Mutating a helical minibinder against a YhcH/YjgK/YiaL family protein

The binder covered a patch of strands and loops on the target, a YhcH/YjgK/YiaL family protein from Enterobacterales. This surface mixed phenylalanines and leucines with acidic, basic and histidine side chains. All structures and binding effects here were predicted rather than measured, so they may be mistaken.

Target sequence: MIICDQQDWGREKYALHPIIHQAIDYISTTDFTAMATGKYDIIPGKMFCLLQEFTTEPAEERLAESHFQFVDIQYLLQGEETIGVARGSRNNTVIEDKSEHHDIVFYRDIQNESFISLTPGMFAVFFPEDLHRPCCQSQGQSFIRKAVIKIHISLFTDC

Starting binder, 91 residues: GKRKKIPEKVRKAFEKFVERNKESFERRIKRLKNAKTPEEIERIKEAFLYSDLQVALYMDPDMEELLEKEGVTEEDAIELADEYIEKELKK

A model of the two together, with the target as the first chain:
Amino acid sequence: MIICDQQDWGREKYALHPIIHQAIDYISTTDFTAMATGKYDIIPGKMFCLLQEFTTEPAEERLAESHFQFVDIQYLLQGEETIGVARGSRNNTVIEDKSEHHDIVFYRDIQNESFISLTPGMFAVFFPEDLHRPCCQSQGQSFIRKAVIKIHISLFTDC
Amino acid sequence: GKRKKIPEKVRKAFEKFVERNKESFERRIKRLKNAKTPEEIERIKEAFLYSDLQVALYMDPDMEELLEKEGVTEEDAIELADEYIEKELKK
């Protein structure tokens, strides 16, 4: 997993894969202000943006999740969001396994969880099996808008 | 106001979608049943209907196909989910 700020992206992007550059370029060149929430294809079937609005909740009301076929880039556009994060431990109790058809597994309690706080222009990259508990409140309830870019792992190997 | 009638094919597919996501709906219904204020009820519904459901819909191959092919909107799916939740709350 990687945490970055748009302010530092130009100095740090050399360390990240060109496909991640393409995803951040989409965000940087898109005016989200008037767009409706929904799905926006970038590369059909392989890369897309979910534009989301959410009112954050206490961390104890949120589940943690992991993905297997997609890399997640969670880019905060508006508000304040805290995300619980952890390494993919084999000892976590699965609450719901939807990996076969929906590319997601849910967890309630996860080991060695840390919390990261995002403000607008910050983003996190979650690789397959990285554990994340999104949409947690920071200093209280916050309305948020975020762009979640999902990148199919085949794009990292199709060269 | 008056909305487009949702085809029976879509309603049946949505019922199967709910079954594939039963734990997620049950968690939200349980939270709603335990909510103490109207403000808390509204917050829990909004958090589910306008974010978590969106992800589940677009990651479900059958529902994604219907959203693209049958003229089903995200708003239609939200209304179906709200109908289901309200029915379950009355039990």

Each variant was built on and compared with the reference, meaning the best design up to that point.

Bearing R20H/D60E/E68N, the binder was predicted to bind less strongly. Binder R20 and D60 had rested against target H102, with D60 also hydrogen bonding to it, while binder E68 only grazed target K39. The variant could not be placed reliably and was dropped. Disturbing the histidine contacts may have mattered, but no single mutation could be blamed.

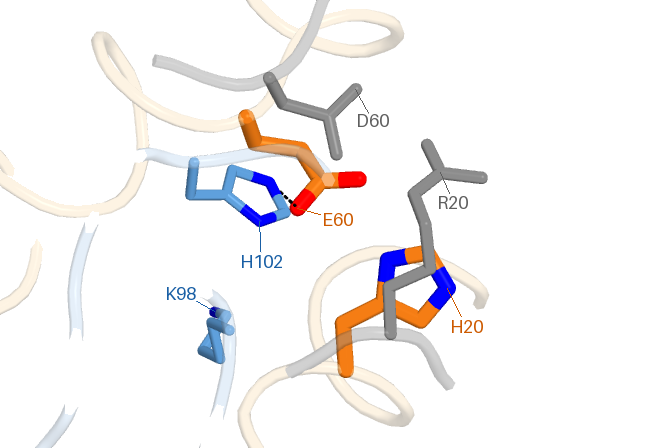
Binder D60E and R20H near target K98 and H102, with old side chains gray, new ones orange and target residues blue. These views use one predicted model apiece and draw its polar contacts as dashes; some don't hold up in repeat predictions, and the text doesn't count them.

Due to E74F, the modelled interaction was reinforced. The glutamate, in binder helix 4, had brushed target T37 and G38, and the phenylalanine only brushed T37. Such light contacts did not explain the gain, but this variant became the reference.

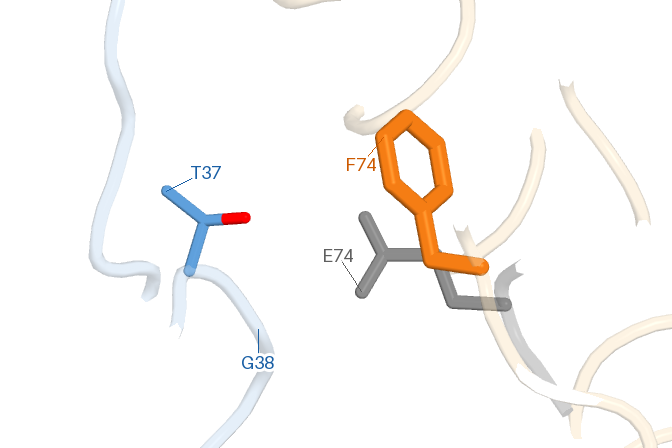
Binder E74F beside target T37 and G38.

The R31L variant showed much poorer predicted binding. R31, in binder helix 1, had formed salt bridges with target E57 and E61 and lain against E61. With leucine there was no dependable binding arrangement, probably because a short, uncharged side chain could not pair with those acids. The arginine stayed.

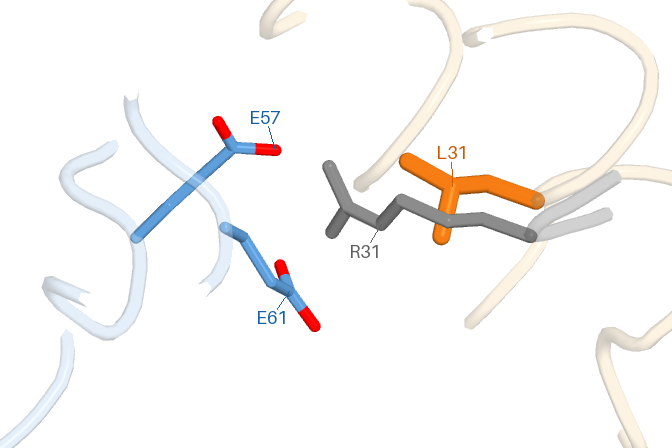
Binder R31L with target E57 and E61.

R43E/P61Q/E64A in the binder was expected to lower affinity sharply. In helix 2, binder R43 had leaned on target Q141. In helix 3, binder P61 had skimmed target H101 and H102, and binder E64 had formed a salt bridge with target K39. No credible complex emerged, and the set was discarded. Losing that bridge and adding an acid near target E57 and E61 were both plausible causes.

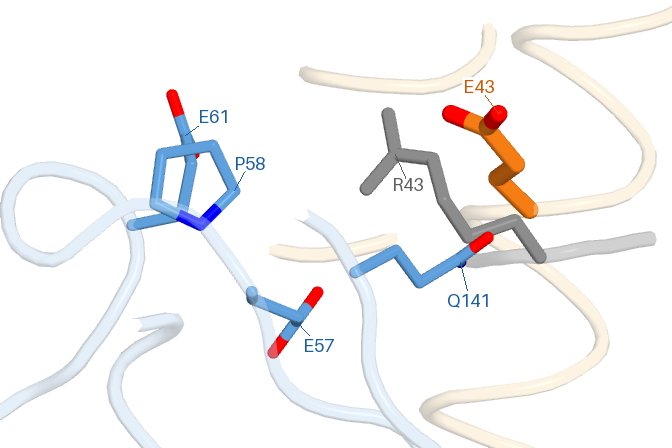
Binder R43E with target E57, P58, E61 and Q141.

Bearing R43L/A47L/Q54K, the binder was predicted to bind far less strongly. These helix 2 positions had met target Q141, target E57 and, lightly, target T37, G38, L51 and Q52, respectively. The variant's placement was uncertain, and it was rejected. Leucine may have crowded the alanine's space, or the lysine may have been repelled by target K39.

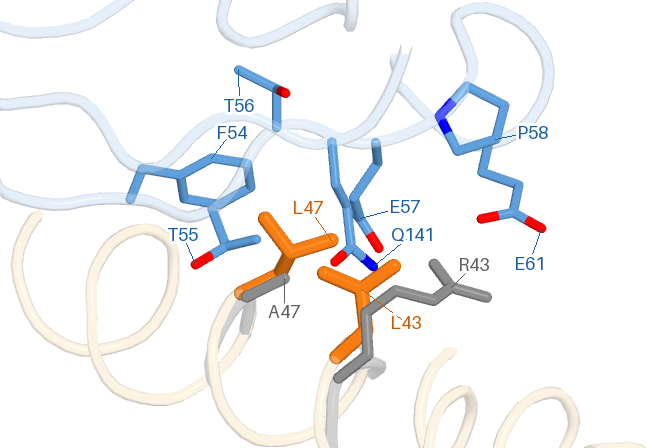
Binder A47L and R43L, overlaid on the earlier design's pose, near target F54, T55, E57, E61 and Q141.

With D52Q, the computed strength of the interaction was essentially undisturbed. Binder D52, in helix 2, had formed a salt bridge with target R62, whereas the glutamine only grazed target E57, R62 and L63. The binder shifted: its N21 lost a hydrogen bond to target K98 and its R27 left target L63, but its E23 and R27 gained salt bridges with target R108 and E61, respectively. These changes may have cancelled out, and the reference stood.

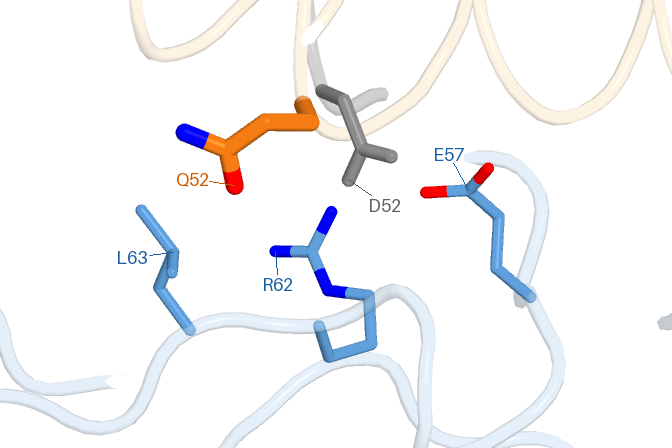
Binder D52Q near target E57, R62 and L63, with the old binder overlaid on the new pose.

The R27Y/M59W/D60L variant showed far poorer modelled binding. Binder R27 had paired with target E96 and rested on L63, binder M59 had sat against target F48, and binder D60 had hydrogen bonded to target H102. Removing two polar interactions while enlarging the methionine offered several possible explanations, with no trustworthy complex to separate them. None of these mutations was kept.

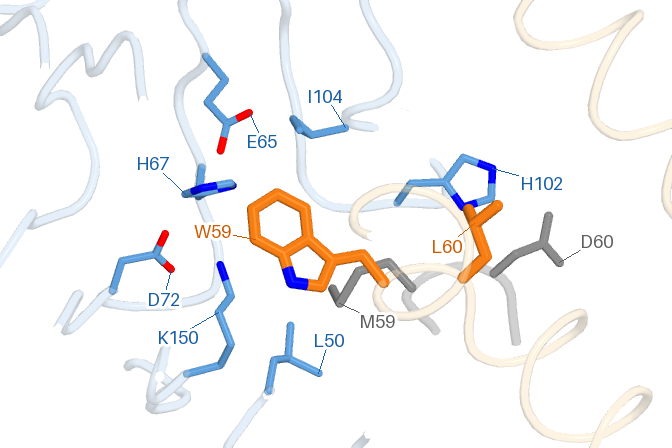
Binder M59W and D60L among target L50, E65, H67, D72, H102, I104 and K150.

R31A in the binder was expected to lower affinity greatly. Alanine could not make the salt bridges to target E57 and E61, and no convincing fit was found. Since both leucine and the smaller alanine fared badly, the missing charge and reach seemed a likelier cause than crowding. Binder R31 was retained.

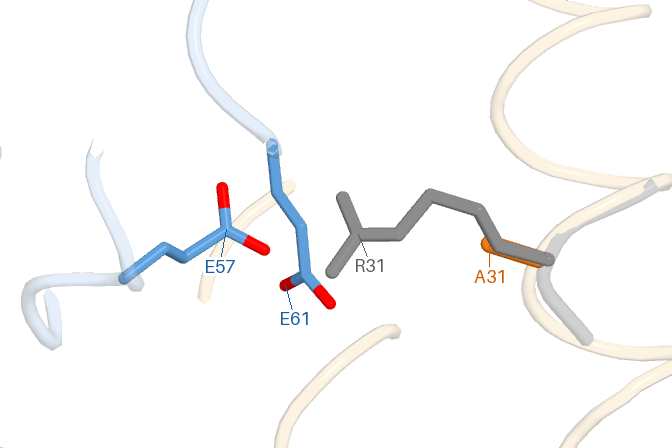
Binder R31A, overlaid on the earlier design's pose, with target E57 and E61.

Bearing A47I/S51A/D52M, the binder was predicted to hold the target much more weakly. Along helix 2, the original residues had contacted target E57, F54 and R62, respectively. The variant had no reliable placement and was set aside. The bridge to target R62 had been dispensable in D52Q, so the bulky, branched isoleucine was a reasonable suspect, though it was not tested alone.

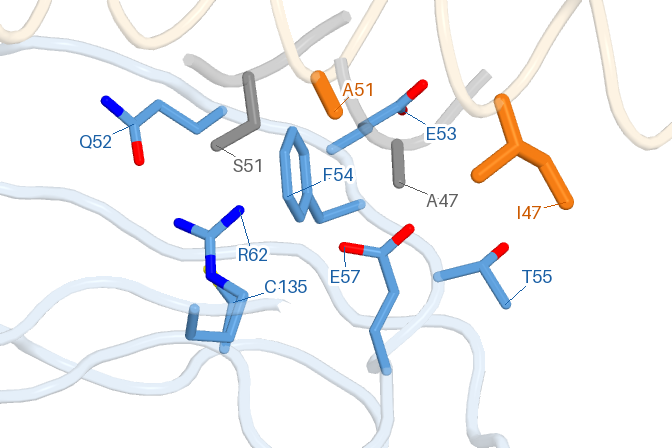
Binder A47I and S51A near target Q52, F54, E57, R62 and C135.

Due to Q54Y, the modelled interaction was severely undermined. Binder Q54 had made only glancing contact with target T37, G38, L51 and Q52, yet tyrosine left no well-defined complex. Those contacts alone did not explain the loss, although a rigid ring may have been too large for the gap. The glutamine remained.

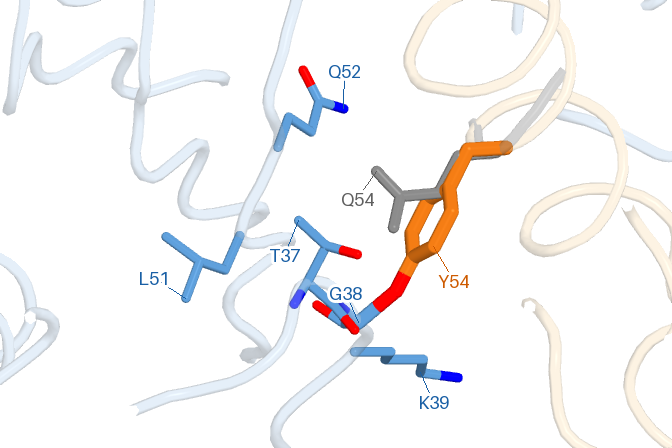
Binder Q54Y with target T37, G38, K39, L51 and Q52.

The E64D variant showed much better predicted binding and became the reference. The shorter acid in helix 3 kept the salt bridge with target K39 and now also nestled against that lysine. Binder F74 settled onto target T37 and G38, while binder Y58 came off target G38 and binder E68 approached the like-charged target D41. Removing one methylene apparently let this edge of the binder sit more snugly.

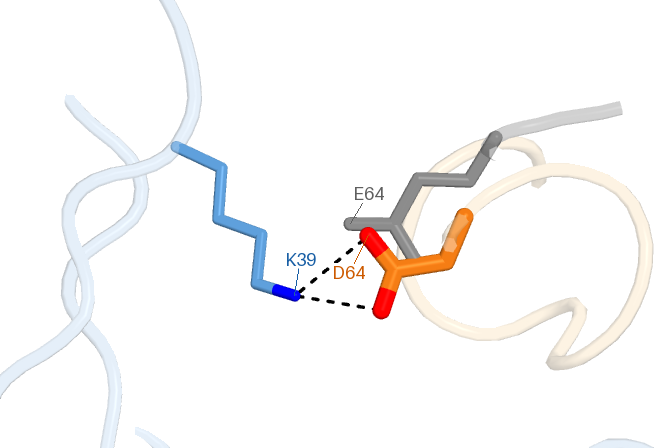
Binder E64D beside target K39.

D60L in the binder was expected to reduce affinity steeply. This loop aspartate had lain against target H102 and hydrogen bonded to it, and the leucine variant could not be positioned with confidence. A hydrocarbon side chain cannot make that bond, which probably accounted for the loss. The earlier set containing glutamate here had also fared worse, so geometry might have mattered too. The aspartate was kept.

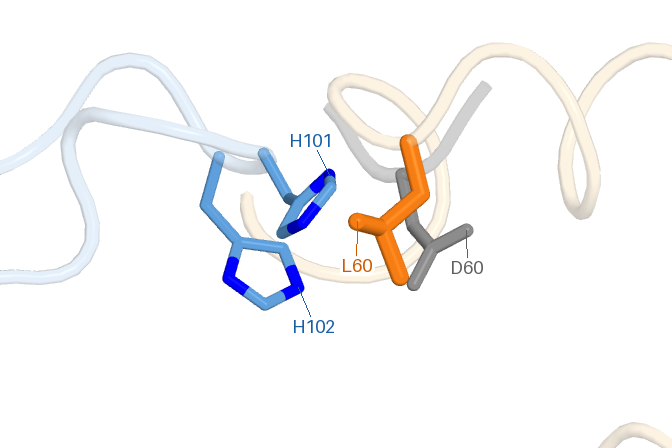
Binder D60L with target H101 and H102.

Bearing F74Y, the binder was computed to bind far less strongly. The phenylalanine had rested on target T37 and G38, but the tyrosine made no lasting contact. Salt bridges from binder R28 to target E57 and from binder R43 to target E61 also disappeared, and binder A47 moved from target E57 to F54. The added hydroxyl perhaps did not fit and nudged the whole binder. Phenylalanine stayed.

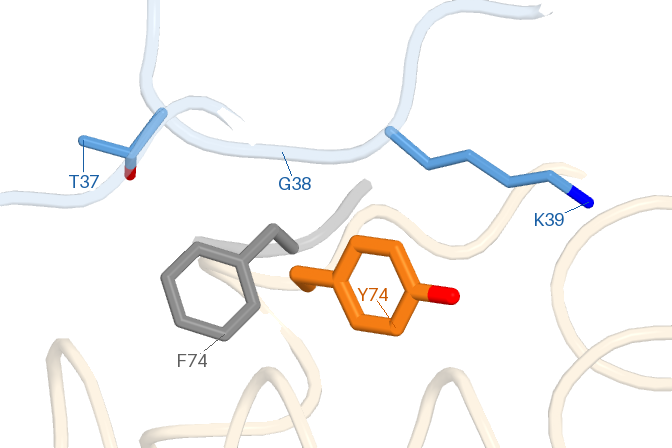
Binder F74Y near target T37, G38 and K39.

Due to V55E, the predicted interaction was strengthened, giving a new reference. Like the valine, this helix 2 glutamate lay against target L50, but it added a salt bridge with target K150. That pairing seemingly outweighed its closeness to the target acids E65 and D72. Elsewhere, binder R43 gained contact with target T55, and binder S51 lost a backbone hydrogen bond to target Q52.

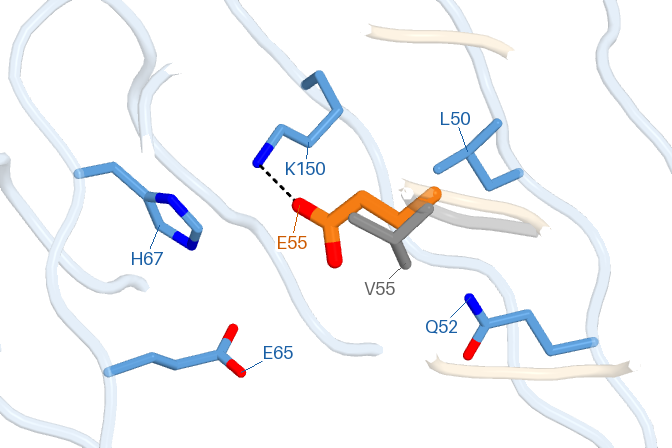
Binder V55E among target L50, Q52, E65, H67 and K150.

The N21L/E55R/Y58D variant showed much poorer computed binding. Binder N21 had hydrogen bonded to target K98, binder E55 had paired with target K150, and binder Y58 had covered target G38, K39 and L50. No dependable complex remained, and the set was dropped. The lost hydrogen bond, the reversed charge and the missing ring could each have contributed.

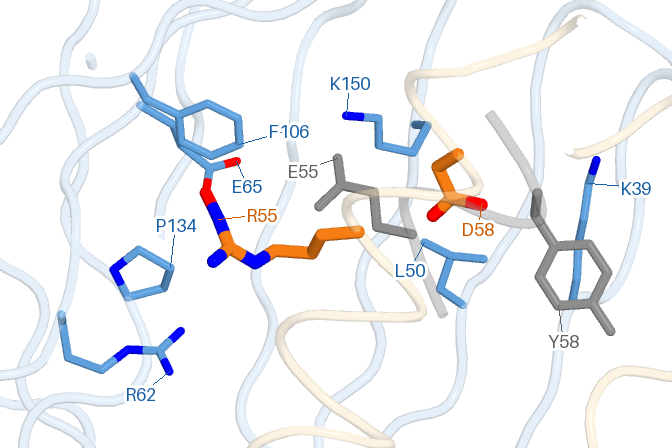
Binder E55R and Y58D near target K39, L50, R62, E65 and K150.

N34K/E46D/Y50Q in the binder was expected to raise affinity, and all three mutations were carried forward. Binder position 34 made no lasting contact before or after, and position 46 only skimmed the target around F54. In helix 2, binder Y50 had loosely touched target T37 and Q52 through F54, whereas the glutamine hydrogen bonded to T37 and fitted against T37 and F54. That was the clearest structural gain, although no variant isolated it. Binder R43 meanwhile lost a salt bridge with target E57.

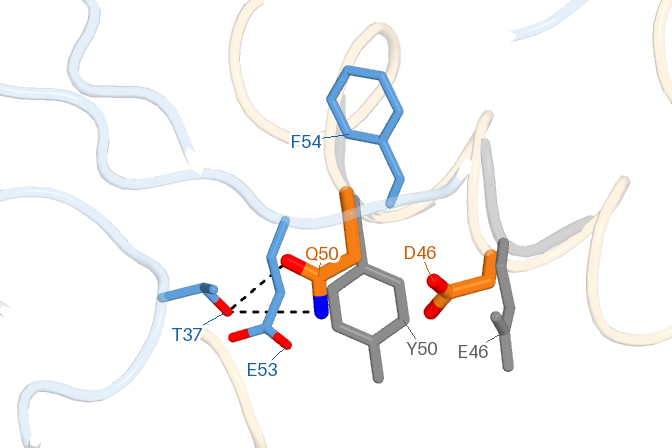
Binder Y50Q and E46D with target T37, E53 and F54.

Bearing E55Q, the binder was predicted to bind with about the same strength. The glutamate's salt bridge with target K150 and contact with L50 gave way to hydrogen bonds with target E65 and K150, and binder Q54 settled against target Q52. Relief from the nearby acids, together with the new bonds, probably offset the lost charge pair. The reference kept glutamate.

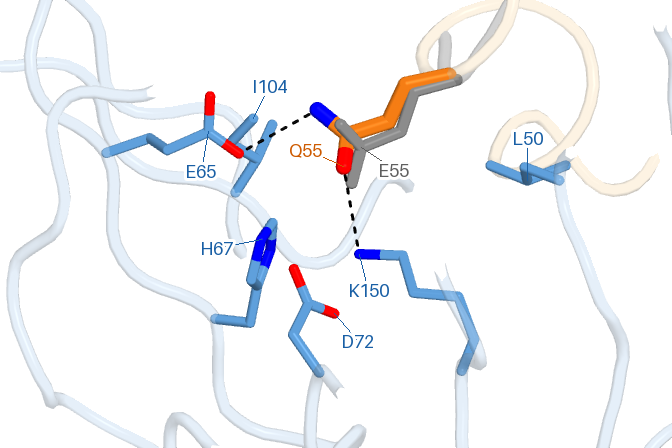
Binder E55Q among target L50, E65, H67, D72, I104 and K150.

With D52Q made on this later reference, the modelled interaction was about as strong as before. The salt bridge to target R62 vanished, and the glutamine found no steady partner. Binder S24 gained a hydrogen bond to target E96 and binder Q50 met target E53, while binder M59 and D64 lost close packing with target K150 and K39, respectively. The bridge again appeared replaceable, but the mutation was not adopted.

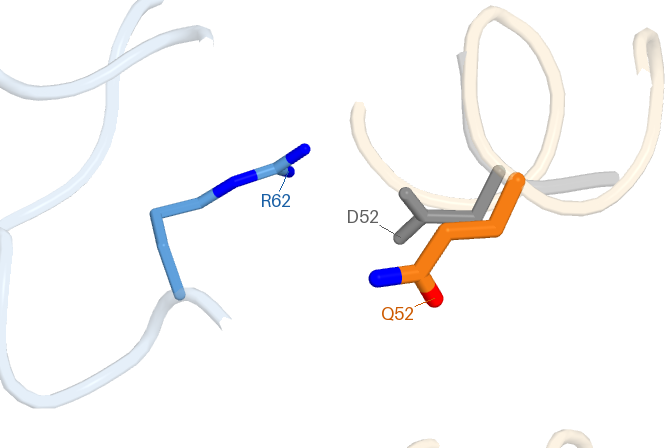
Binder D52Q beside target R62.

The best design overall carried N34K/E46D/Y50Q/V55E/E64D/E74F. It was predicted to bind far better than the starting binder, with a confidently modelled interface.

Final binder: GKRKKIPEKVRKAFEKFVERNKESFERRIKRLKKAKTPEEIERIKDAFLQSDLQEALYMDPDMDELLEKEGVTFEDAIELADEYIEKELKK

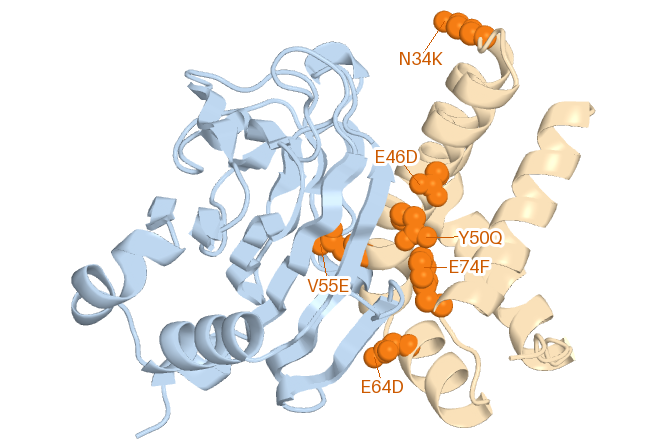
The final complex, with the target pale blue, the binder pale orange and side chains that differ from the start as orange spheres.

Overall, the predictions favored well-placed polar partners around a modest hydrophobic center. On the binder, that meant arginine at 31 for target E57 and E61, aspartate at 60 for target H102, and the shorter acid, aspartate, at 64 for target K39. They also favored phenylalanine at binder 74 over target T37 and G38, and either glutamate or glutamine at binder 55 facing target K150. Glutamine at binder 50 looked useful beside target T37 and F54, while binder Y58 and M59 covered target L50, F48 and F70, though these positions were only changed in combination. Binder 52 tolerated both aspartate and glutamine.

The predictions argued against hydrophobic replacements at binder 31 and 60, against tyrosine at 54 or 74 and, less certainly, against larger side chains at 47. Even conservative changes deserved checking on this surface, where a single methylene or hydroxyl made a large difference to predicted binding.